# Side-chain changes in a minibinder against a bacterial tyrosine kinase

The target is a bacterial non-specific protein-tyrosine kinase.

Target sequence: MRKNNSRSLVRKEETKDIGTILIEAGKLTPSELEKIIEFQKRYNLLFGEAAVKLHFLKEEDVTWALAVQFSYPYLKKGENTISKEVIAIHEPFSPQVETIRTIRSEMVLSGVGSKIKTIAVISPDDGEGKTFVSSNLAAVFAQLGSKTMLMDINFRRPRIHEIFNLRNNCGLSSLIIRRADLSQAVQFRLIPSLHIMPSGPKPPNPVELLGWQETRELISSIKNLYDVVIIDTPSFLKSGDALLISNLSDAVIIVVAKGYTKVDSFGQVKKQLDSSGVRIIGSLINETGKKDKKIVNGLSSWQVKRLLRWRGFKRQRWLSS

Starting binder: MKKVQITEDVIVEQDENGEWYINVVPSDSGLVLLFSEIRGIFIPQLSVDKENDSVIVTLRKKK

The two are predicted to dock like this:
Amino acid sequence: MRKNNSRSLVRKEETKDIGTILIEAGKLTPSELEKIIEFQKRYNLLFGEAAVKLHFLKEEDVTWALAVQFSYPYLKKGENTISKEVIAIHEPFSPQVETIRTIRSEMVLSGVGSKIKTIAVISPDDGEGKTFVSSNLAAVFAQLGSKTMLMDINFRRPRIHEIFNLRNNCGLSSLIIRRADLSQAVQFRLIPSLHIMPSGPKPPNPVELLGWQETRELISSIKNLYDVVIIDTPSFLKSGDALLISNLSDAVIIVVAKGYTKVDSFGQVKKQLDSSGVRIIGSLINETGKKDKKIVNGLSSWQVKRLLRWRGFKRQRWLSS
Amino acid sequence: MKKVQITEDVIVEQDENGEWYINVVPSDSGLVLLFSEIRGIFIPQLSVDKENDSVIVTLRKKK
Repeated sequence: MRKNNSRSLVRKEETKDIGTILIEAGKLTPSELEKIIEFQKRYNLLFGEAAVKLHFLKEEDVTWALAVQFSYPYLKKGENTISKEVIAIHEPFSPQVETIRTIRSEMVLSGVGSKIKTIAVISPDDGEGKTFVSSNLAAVFAQLGSKTMLMDINFRRPRIHEIFNLRNNCGLSSLIIRRADLSQAVQFRLIPSLHIMPSGPKPPNPVELLGWQETRELISSIKNLYDVVIIDTPSFLKSGDALLISNLSDAVIIVVAKGYTKVDSFGQVKKQLDSSGVRIIGSLINETGKKDKKIVNGLSSWQVKRLLRWRGFKRQRWLSS
Repeated sequence: MKKVQITEDVIVEQDENGEWYINVVPSDSGLVLLFSEIRGIFIPQLSVDKENDSVIVTLRKKK
């Protein structure tokens, strides 16, 4: 663990008791646990390594137990309380979530969680996957132990409350017009370290509301209560909202969609952000074909290999010019 | 039709109507990190040069 931020969660006995987790799940016996501990101590191994080498557990069993021990949320079979789009909760160790955690790590190295707290997730148009990215980034930051806010500032087509099965009768708009306080506008589900602020009732003119000084002051005060604030936004090119939100944020991430986002659309977004002095910490390309992205493909290190190759290529091609 | 490689994994492609899109070289599917500030690569400015039917990639140090 290479986190600089202190964790806000109170840990229970299961964080130190991977063996108990596995016994309660019926994956180990107490006798097997004793043998694992003896083998672990004799050969100076990690618990999971010892368990797999002794053939008492499969790697997937160890991965699952680590998820429970580190308070990675997962939904019990038959619970339909959070959208399957939040793959960080439904398939926390899938290759796609491993990619999202890699992106989180690069964000932390850029200063997210210290100097950079508010990150707007933007895209040129609709349907490019902003809400998928913002929801899963917020989830993996919370899983790291960061006190995390997921804020929906898409007043025009808000989705965060639907994804997390929350009410949208009170949220950010309610705070801006002083019809609610923070405790009324913030909700959470499953993950205590992940707070969610829905957009609230739709204001008549979102661009005007976002331009108010009260909105800037509110967002500034909220960011001081959290380690990181992930902000979902409306499409950048359809209104002035996303540019205003970007200027209210410490940094932005641009999401584009494979074979869908036009070069000119990306160029317009980039140009407007640069002209406003907005910090862009990265850009992501998302595949929007869901049947090609199903988590049923199992665990793989393929995306890690691609990122490593991509990182090396970038250093050679971009830095030398 | 026309393709321009931006990085090892990232290309821009022109469709039948002459419109340019951001794409990737064959992918395992999923989310791909396109550009990253921490990797020392500035986010490029991209634009379409209609006069030359091409794409301009501008790399600039962020001020």

Every structure and binding outcome here comes from computation rather than measurement.

## 1. D28N and L31H

The starting binder is our first parent, the design to beat. Its loop residues D28 and L31 rest on target W302 and N286, respectively. The predicted call on D28N with L31H: binding is essentially unchanged, so the parent stays.

H31 hydrogen-bonds to target N286 and reaches F132, but N28 leaves target W302 and binder N23 leaves target K258. Gains and losses may cancel.

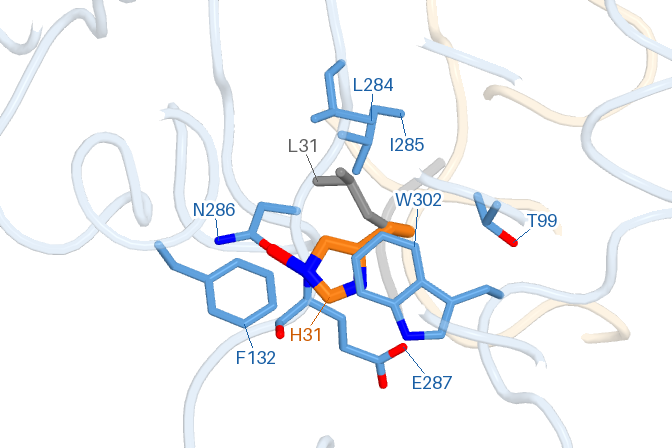
L31H, with the old side chain gray, the new one orange, and target residues including F132 and N286 blue. Only one of the repeated predictions is pictured each time, with dashes for its possible hydrogen bonds; the text follows the consensus of the predictions, so the two can differ.

## 2. E8W and R39W

Both binder positions lie in loops: E8 has no lasting target contact, while R39 forms a salt bridge with target E106. My read on E8W with R39W is a probable loss in predicted affinity, and the parent stays.

The variant has no reliable pose. Losing the charge pair is a plausible cause, though E8W could contribute.

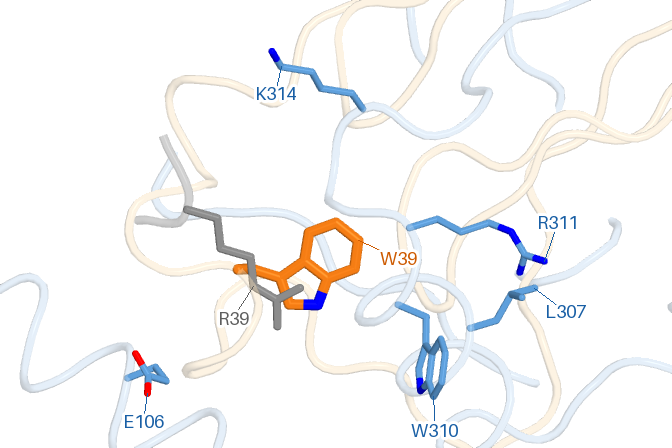
R39W with target E106, W310 and R311.

## 3. E19A and W20L

In binder strand 3, E19 touches target K262 near the like-charged D264, and W20 lies against target V263, pairing backbones with it. The E19A, W20L variant is expected to bind less tightly than the parent and is dropped.

No convincing complex emerges. Leucine may cover target V263 less well than tryptophan, but the two changes cannot be separated.

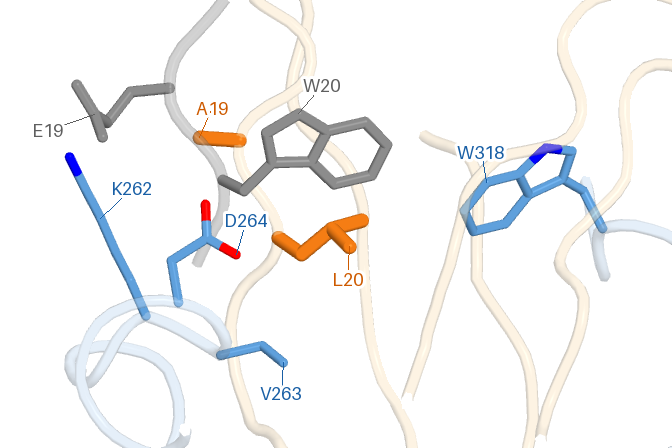
W20L and E19A with target K262, V263 and D264.

## 4. T7Y and I43E

Binder T7, in strand 1, has no steady target partner; I43, in strand 5, contacts target K270, I280 and G282. For T7Y with I43E, the prediction is no real effect on binding. The parent stays.

Y7 remains unengaged. In a shifted pose, E43 forms a salt bridge with target K270, perhaps offset by lost packing and repulsion from target D274.

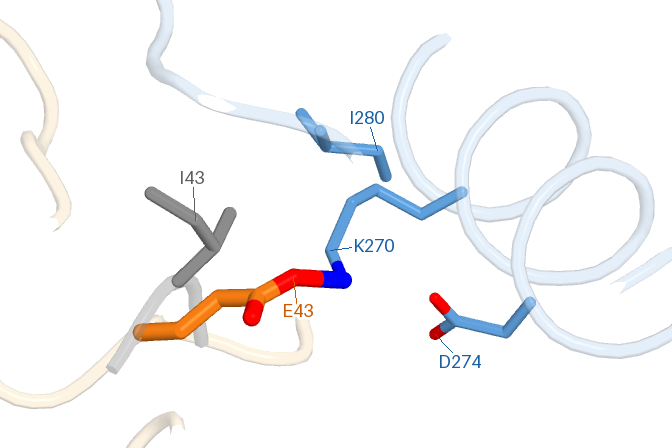
I43E with target K270, D274 and I280, the old binder overlaid on the new pose.

## 5. P44D

Binder P44, in strand 5, only grazes target F266 and K270. I read P44D as a probable gain in computed affinity, and it becomes the parent.

The backbone of D44 hydrogen-bonds to target K270. The pose shifts, bringing binder L34 onto target F266 while binder I43 loses packing. Proline suits strands poorly, so removing it may matter more than adding charge.

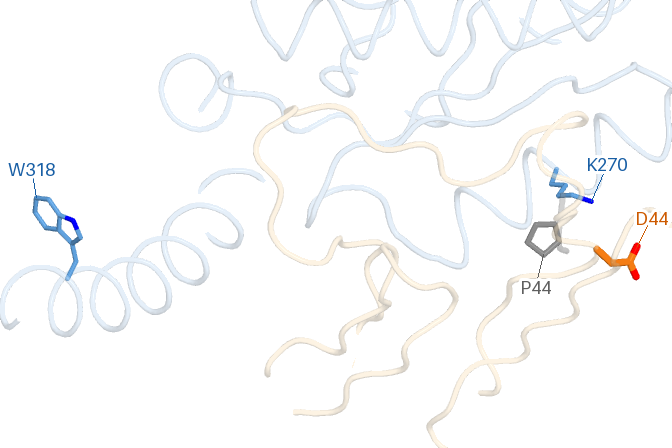
P44D with target K270 and W318.

## 6. Y21V and I22E

In binder strand 3, Y21 covers target G259, Y260 and K262. Its neighbor I22 nestles among target V256, V263, F266 and I285. The Y21V, I22E variant is predicted to bind far less tightly and is discarded.

It finds no dependable pose. Burying a carboxylate among nonpolar side chains is the likeliest problem, although losing the tyrosine may add to it.

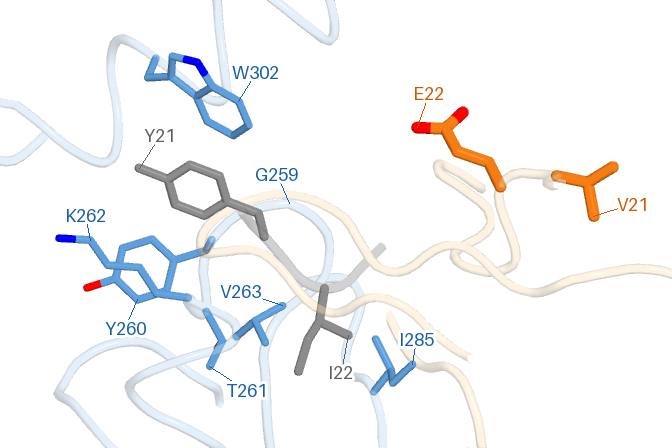
I22E and Y21V, overlaid on the parent's pose, with target Y260, V263 and I285.

## 7. Y21I and F35N

This round replaces binder Y21 again, along with F35 in strand 4, which lies against target I280, G282 and S283. The predicted call on Y21I with F35N: reduced binding, so the parent stays.

As the pose shifts, I21 retains the tyrosine's partners and adds target T261. N35 keeps the backbone bond to target S283 but none of the packing, suggesting that the phenyl ring is missed.

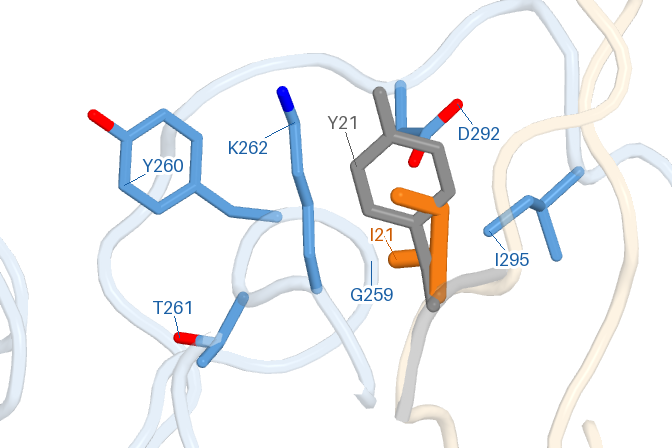
Y21I with target G259 through K262, the old binder overlaid on the new pose.

## 8. L46R

Binder L46, in strand 5, leans on V263 and F266 of a target helix. My read on L46R is a probable loss in modelled affinity. Leucine stays.

The variant cannot be placed reliably. A long, charged side chain presumably suits this nonpolar patch poorly.

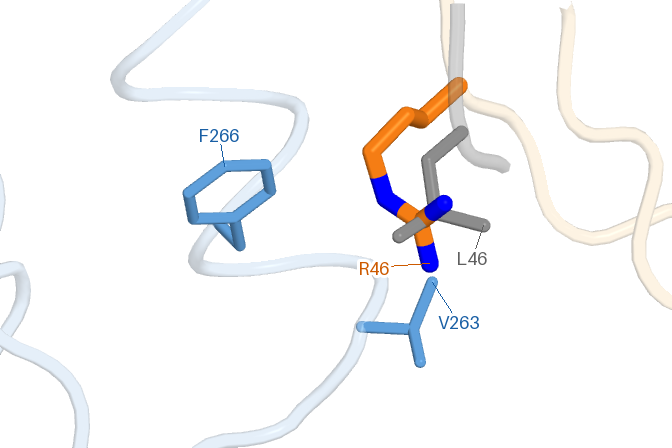
L46R with target V263 and F266.

## 9. L33V and I38A

Binder L33, in strand 4, brushes target E106, S283 and L284; loop residue I38 rests on target E106 and L109. The L33V, I38A variant is expected to bind more tightly than the parent and replaces it.

In a shifted pose, V33 meets target I103, while A38 keeps both of isoleucine's partners. Smaller side chains may let the binder settle better, but neither change earns the credit alone.

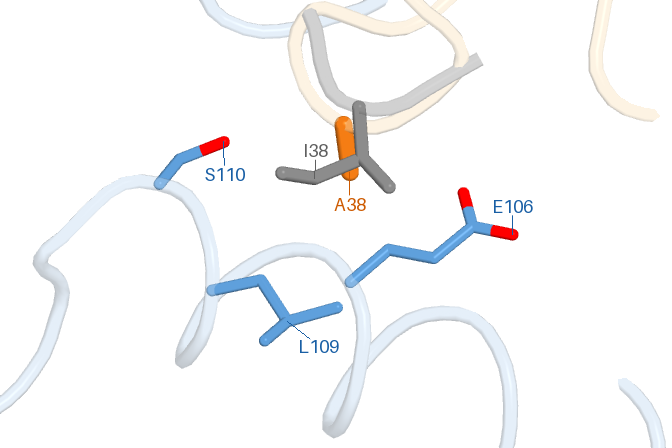
I38A with target E106, L109 and S110, the old binder overlaid on the new pose.

## 10. L34Q and I43Q

Binder L34, in strand 4, sits against target F266, S283 and I285; I43 now offers only a backbone hydrogen bond to target K270. For L34Q with I43Q, the prediction is sharply reduced binding. Neither change is kept.

No credible pose results. Since position 43 tolerates glutamate in round 4, suspicion falls on putting a polar amide in L34's nonpolar site.

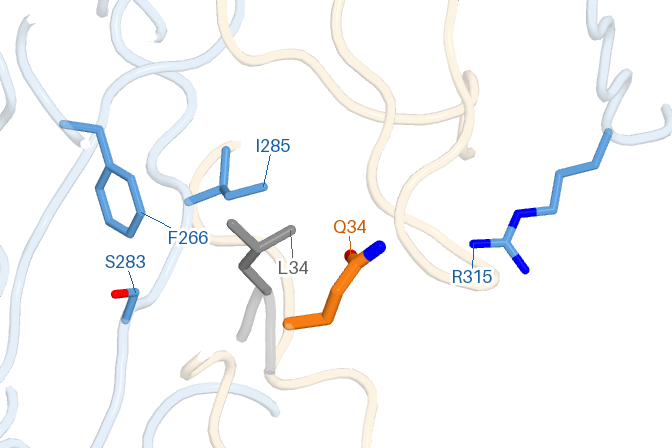
L34Q with target F266, S283 and I285.

## 11. D28E and V33W

In this parent, binder D28 skims target P95 and V33 contacts target I103. I read D28E with V33W as a probable gain in predicted affinity, and both carry forward.

The pose shifts. W33 spans target I103, G282, S283 and L284 and hydrogen-bonds to E106, which loses its bond to binder S36. E28 only grazes target K258, so the indole, with its broad face and NH donor, is the likelier contributor.

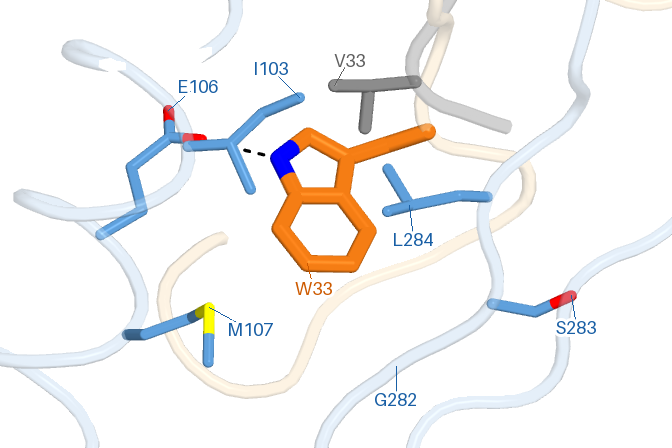
V33W with target I103, E106 and L284.

## 12. K2I and K3H

Binder K2, in the opening loop, and K3, in strand 1, make no persistent target contact. The K2I, K3H variant is predicted to bind about as well as the parent, which stays.

H3 reaches target V304 and binder K50 pairs with target D264, while binder A38 loses a hydrogen bond to target S110. These exchanges seem to add little overall.

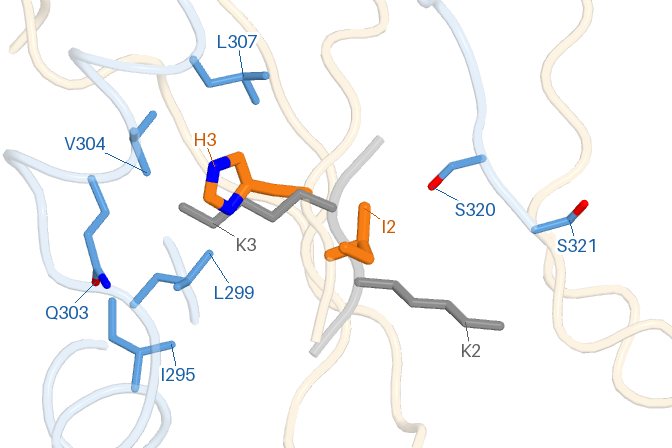
K3H and K2I with target Q303, V304 and L307.

## 13. L46A and N52E

Binder L46 still touches target V263 and F266, while loop residue N52 has no regular target partner. The predicted call on L46A with N52E: weaker binding, so both are dropped.

The pose shifts, A46 keeps only target F266, and E52 stays unengaged. Together with L46R, this suggests that position 46 needs nonpolar bulk.

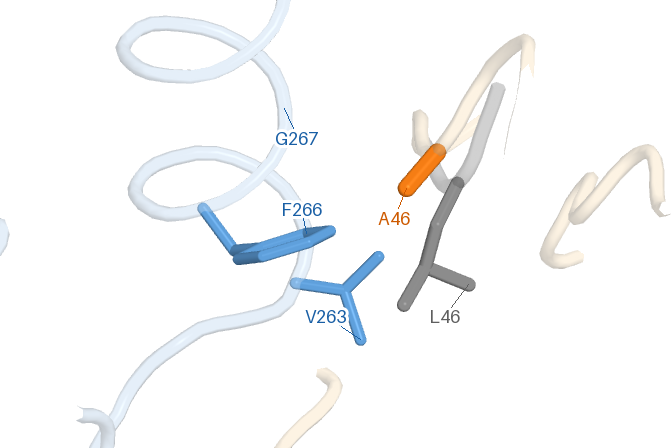
L46A with target V263 and F266, the old binder overlaid on the new pose.

## 14. E37M and V48A

Binder loop residue E37 forms a salt bridge with target R279 and pairs backbones with I281. Binder V48, in strand 5, touches target V263 and D264. My read on E37M with V48A is probably no real difference in computed affinity. The parent stays.

Both positions keep their backbone hydrogen bonds in a shifted pose. M37 trades the salt bridge for contact with target S110, and A48 loses its packing. The backbone may matter most here.

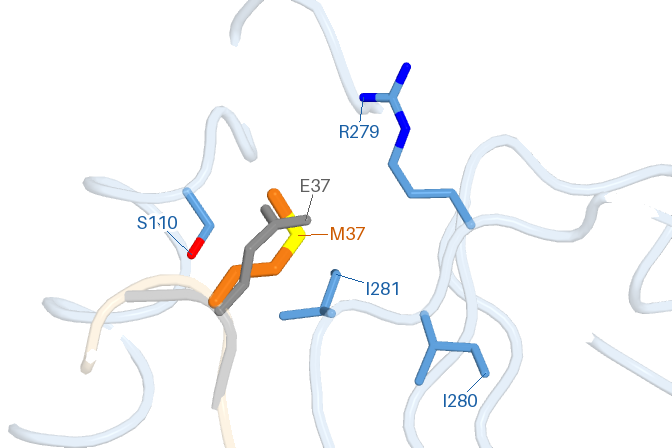
E37M with target S110, R279 and I281.

## 15. S36N

Binder S36, in strand 4, lightly contacts target I281 and G282. The S36N variant is expected to bind less tightly than the parent, so serine stays.

N36 also brushes target E106, and the binder gains contacts elsewhere. The contacts do not explain the loss.

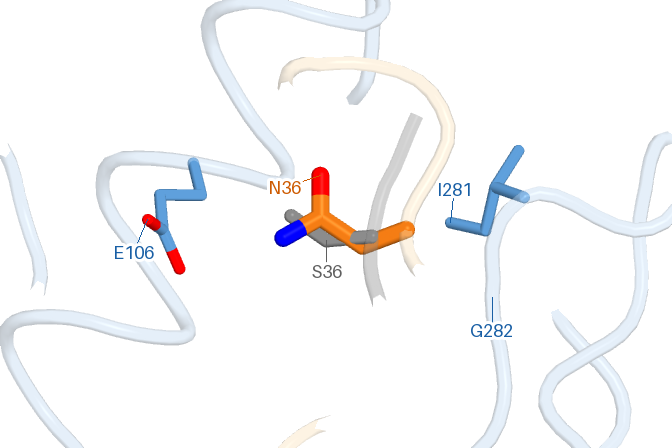
S36N with target E106, I281 and G282.

## 16. V4Y and P26S

Neither binder V4, in strand 1, nor loop residue P26 consistently touches the target. For V4Y with P26S, the prediction is enhanced binding, making this the parent.

Y4 remains unengaged and S26 just reaches target K258. The pose shifts, and target S110 swaps its hydrogen bond from binder A38 to E37. Removing proline might relax the loop, but the contacts give no clear reason.

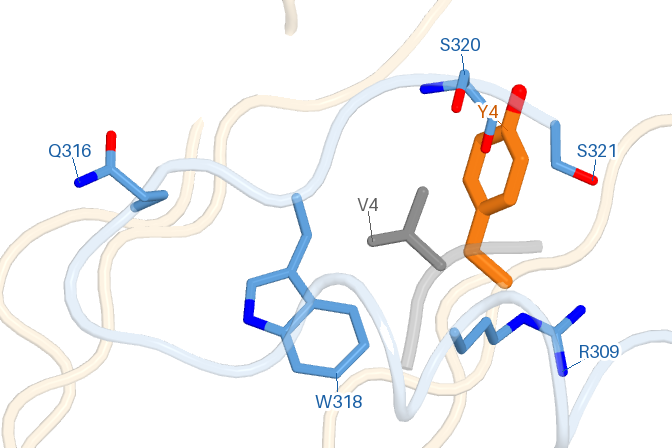
V4Y with target R309, Q316 and W318.

## 17. N23Q and S36Q

Binder N23, in strand 3, rests on target K258, while S36 still skims target I281 and G282. I read N23Q with S36Q as probably a large loss in predicted affinity. The parent stays.

Q23 makes only glancing contacts, as does Q36. In the shifted pose, binder I22 leaves target V263, and hydrogen bonds to target Q96 and S110 disappear. Longer side chains may disturb the fit, which would agree with S36N.

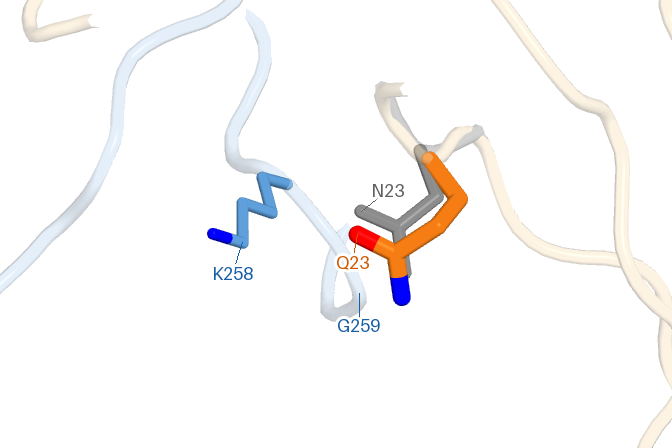
N23Q with target K258 and G259, the old binder overlaid on the new pose.

## What this target wants from a binder

The best design carries V4Y, P26S, D28E, L33W, I38A and P44D, and is predicted to bind far better than the start.

Its sequence: MKKYQITEDVIVEQDENGEWYINVVSSESGLVWLFSEARGIFIDQLSVDKENDSVIVTLRKKK

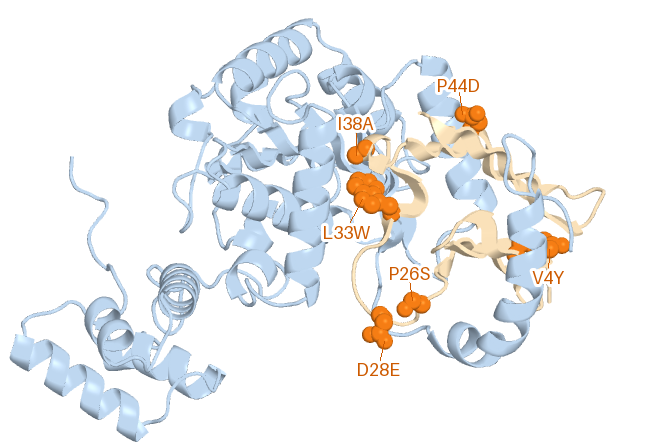
The final complex, with the target pale blue, the binder pale orange, and side chains that differ from the start as orange spheres.

The predictions favor backbone pairing supported by nonpolar packing. Binder W20 and I22 pair with the target's G259 to V263 segment, while binder V32, L34, F35 and E37 pair along target I281 to I285. Binder positions 22, 34, 35 and 46 converge on target F266 and appear to need sizeable hydrophobic side chains.

Against the target helix bearing I103 and E106, the favored binder combination is tryptophan at 33, alanine at 38 and arginine at 39. The predictions also favor keeping the binder's aromatics at 20 and 21, serine at 36, and aspartate over proline at 44. They disfavor charged or polar groups in the hydrophobic cluster, trimming position 46, and enlarging position 36. Only positions 36, 44 and 46 are tested alone, so the other preferences are less certain.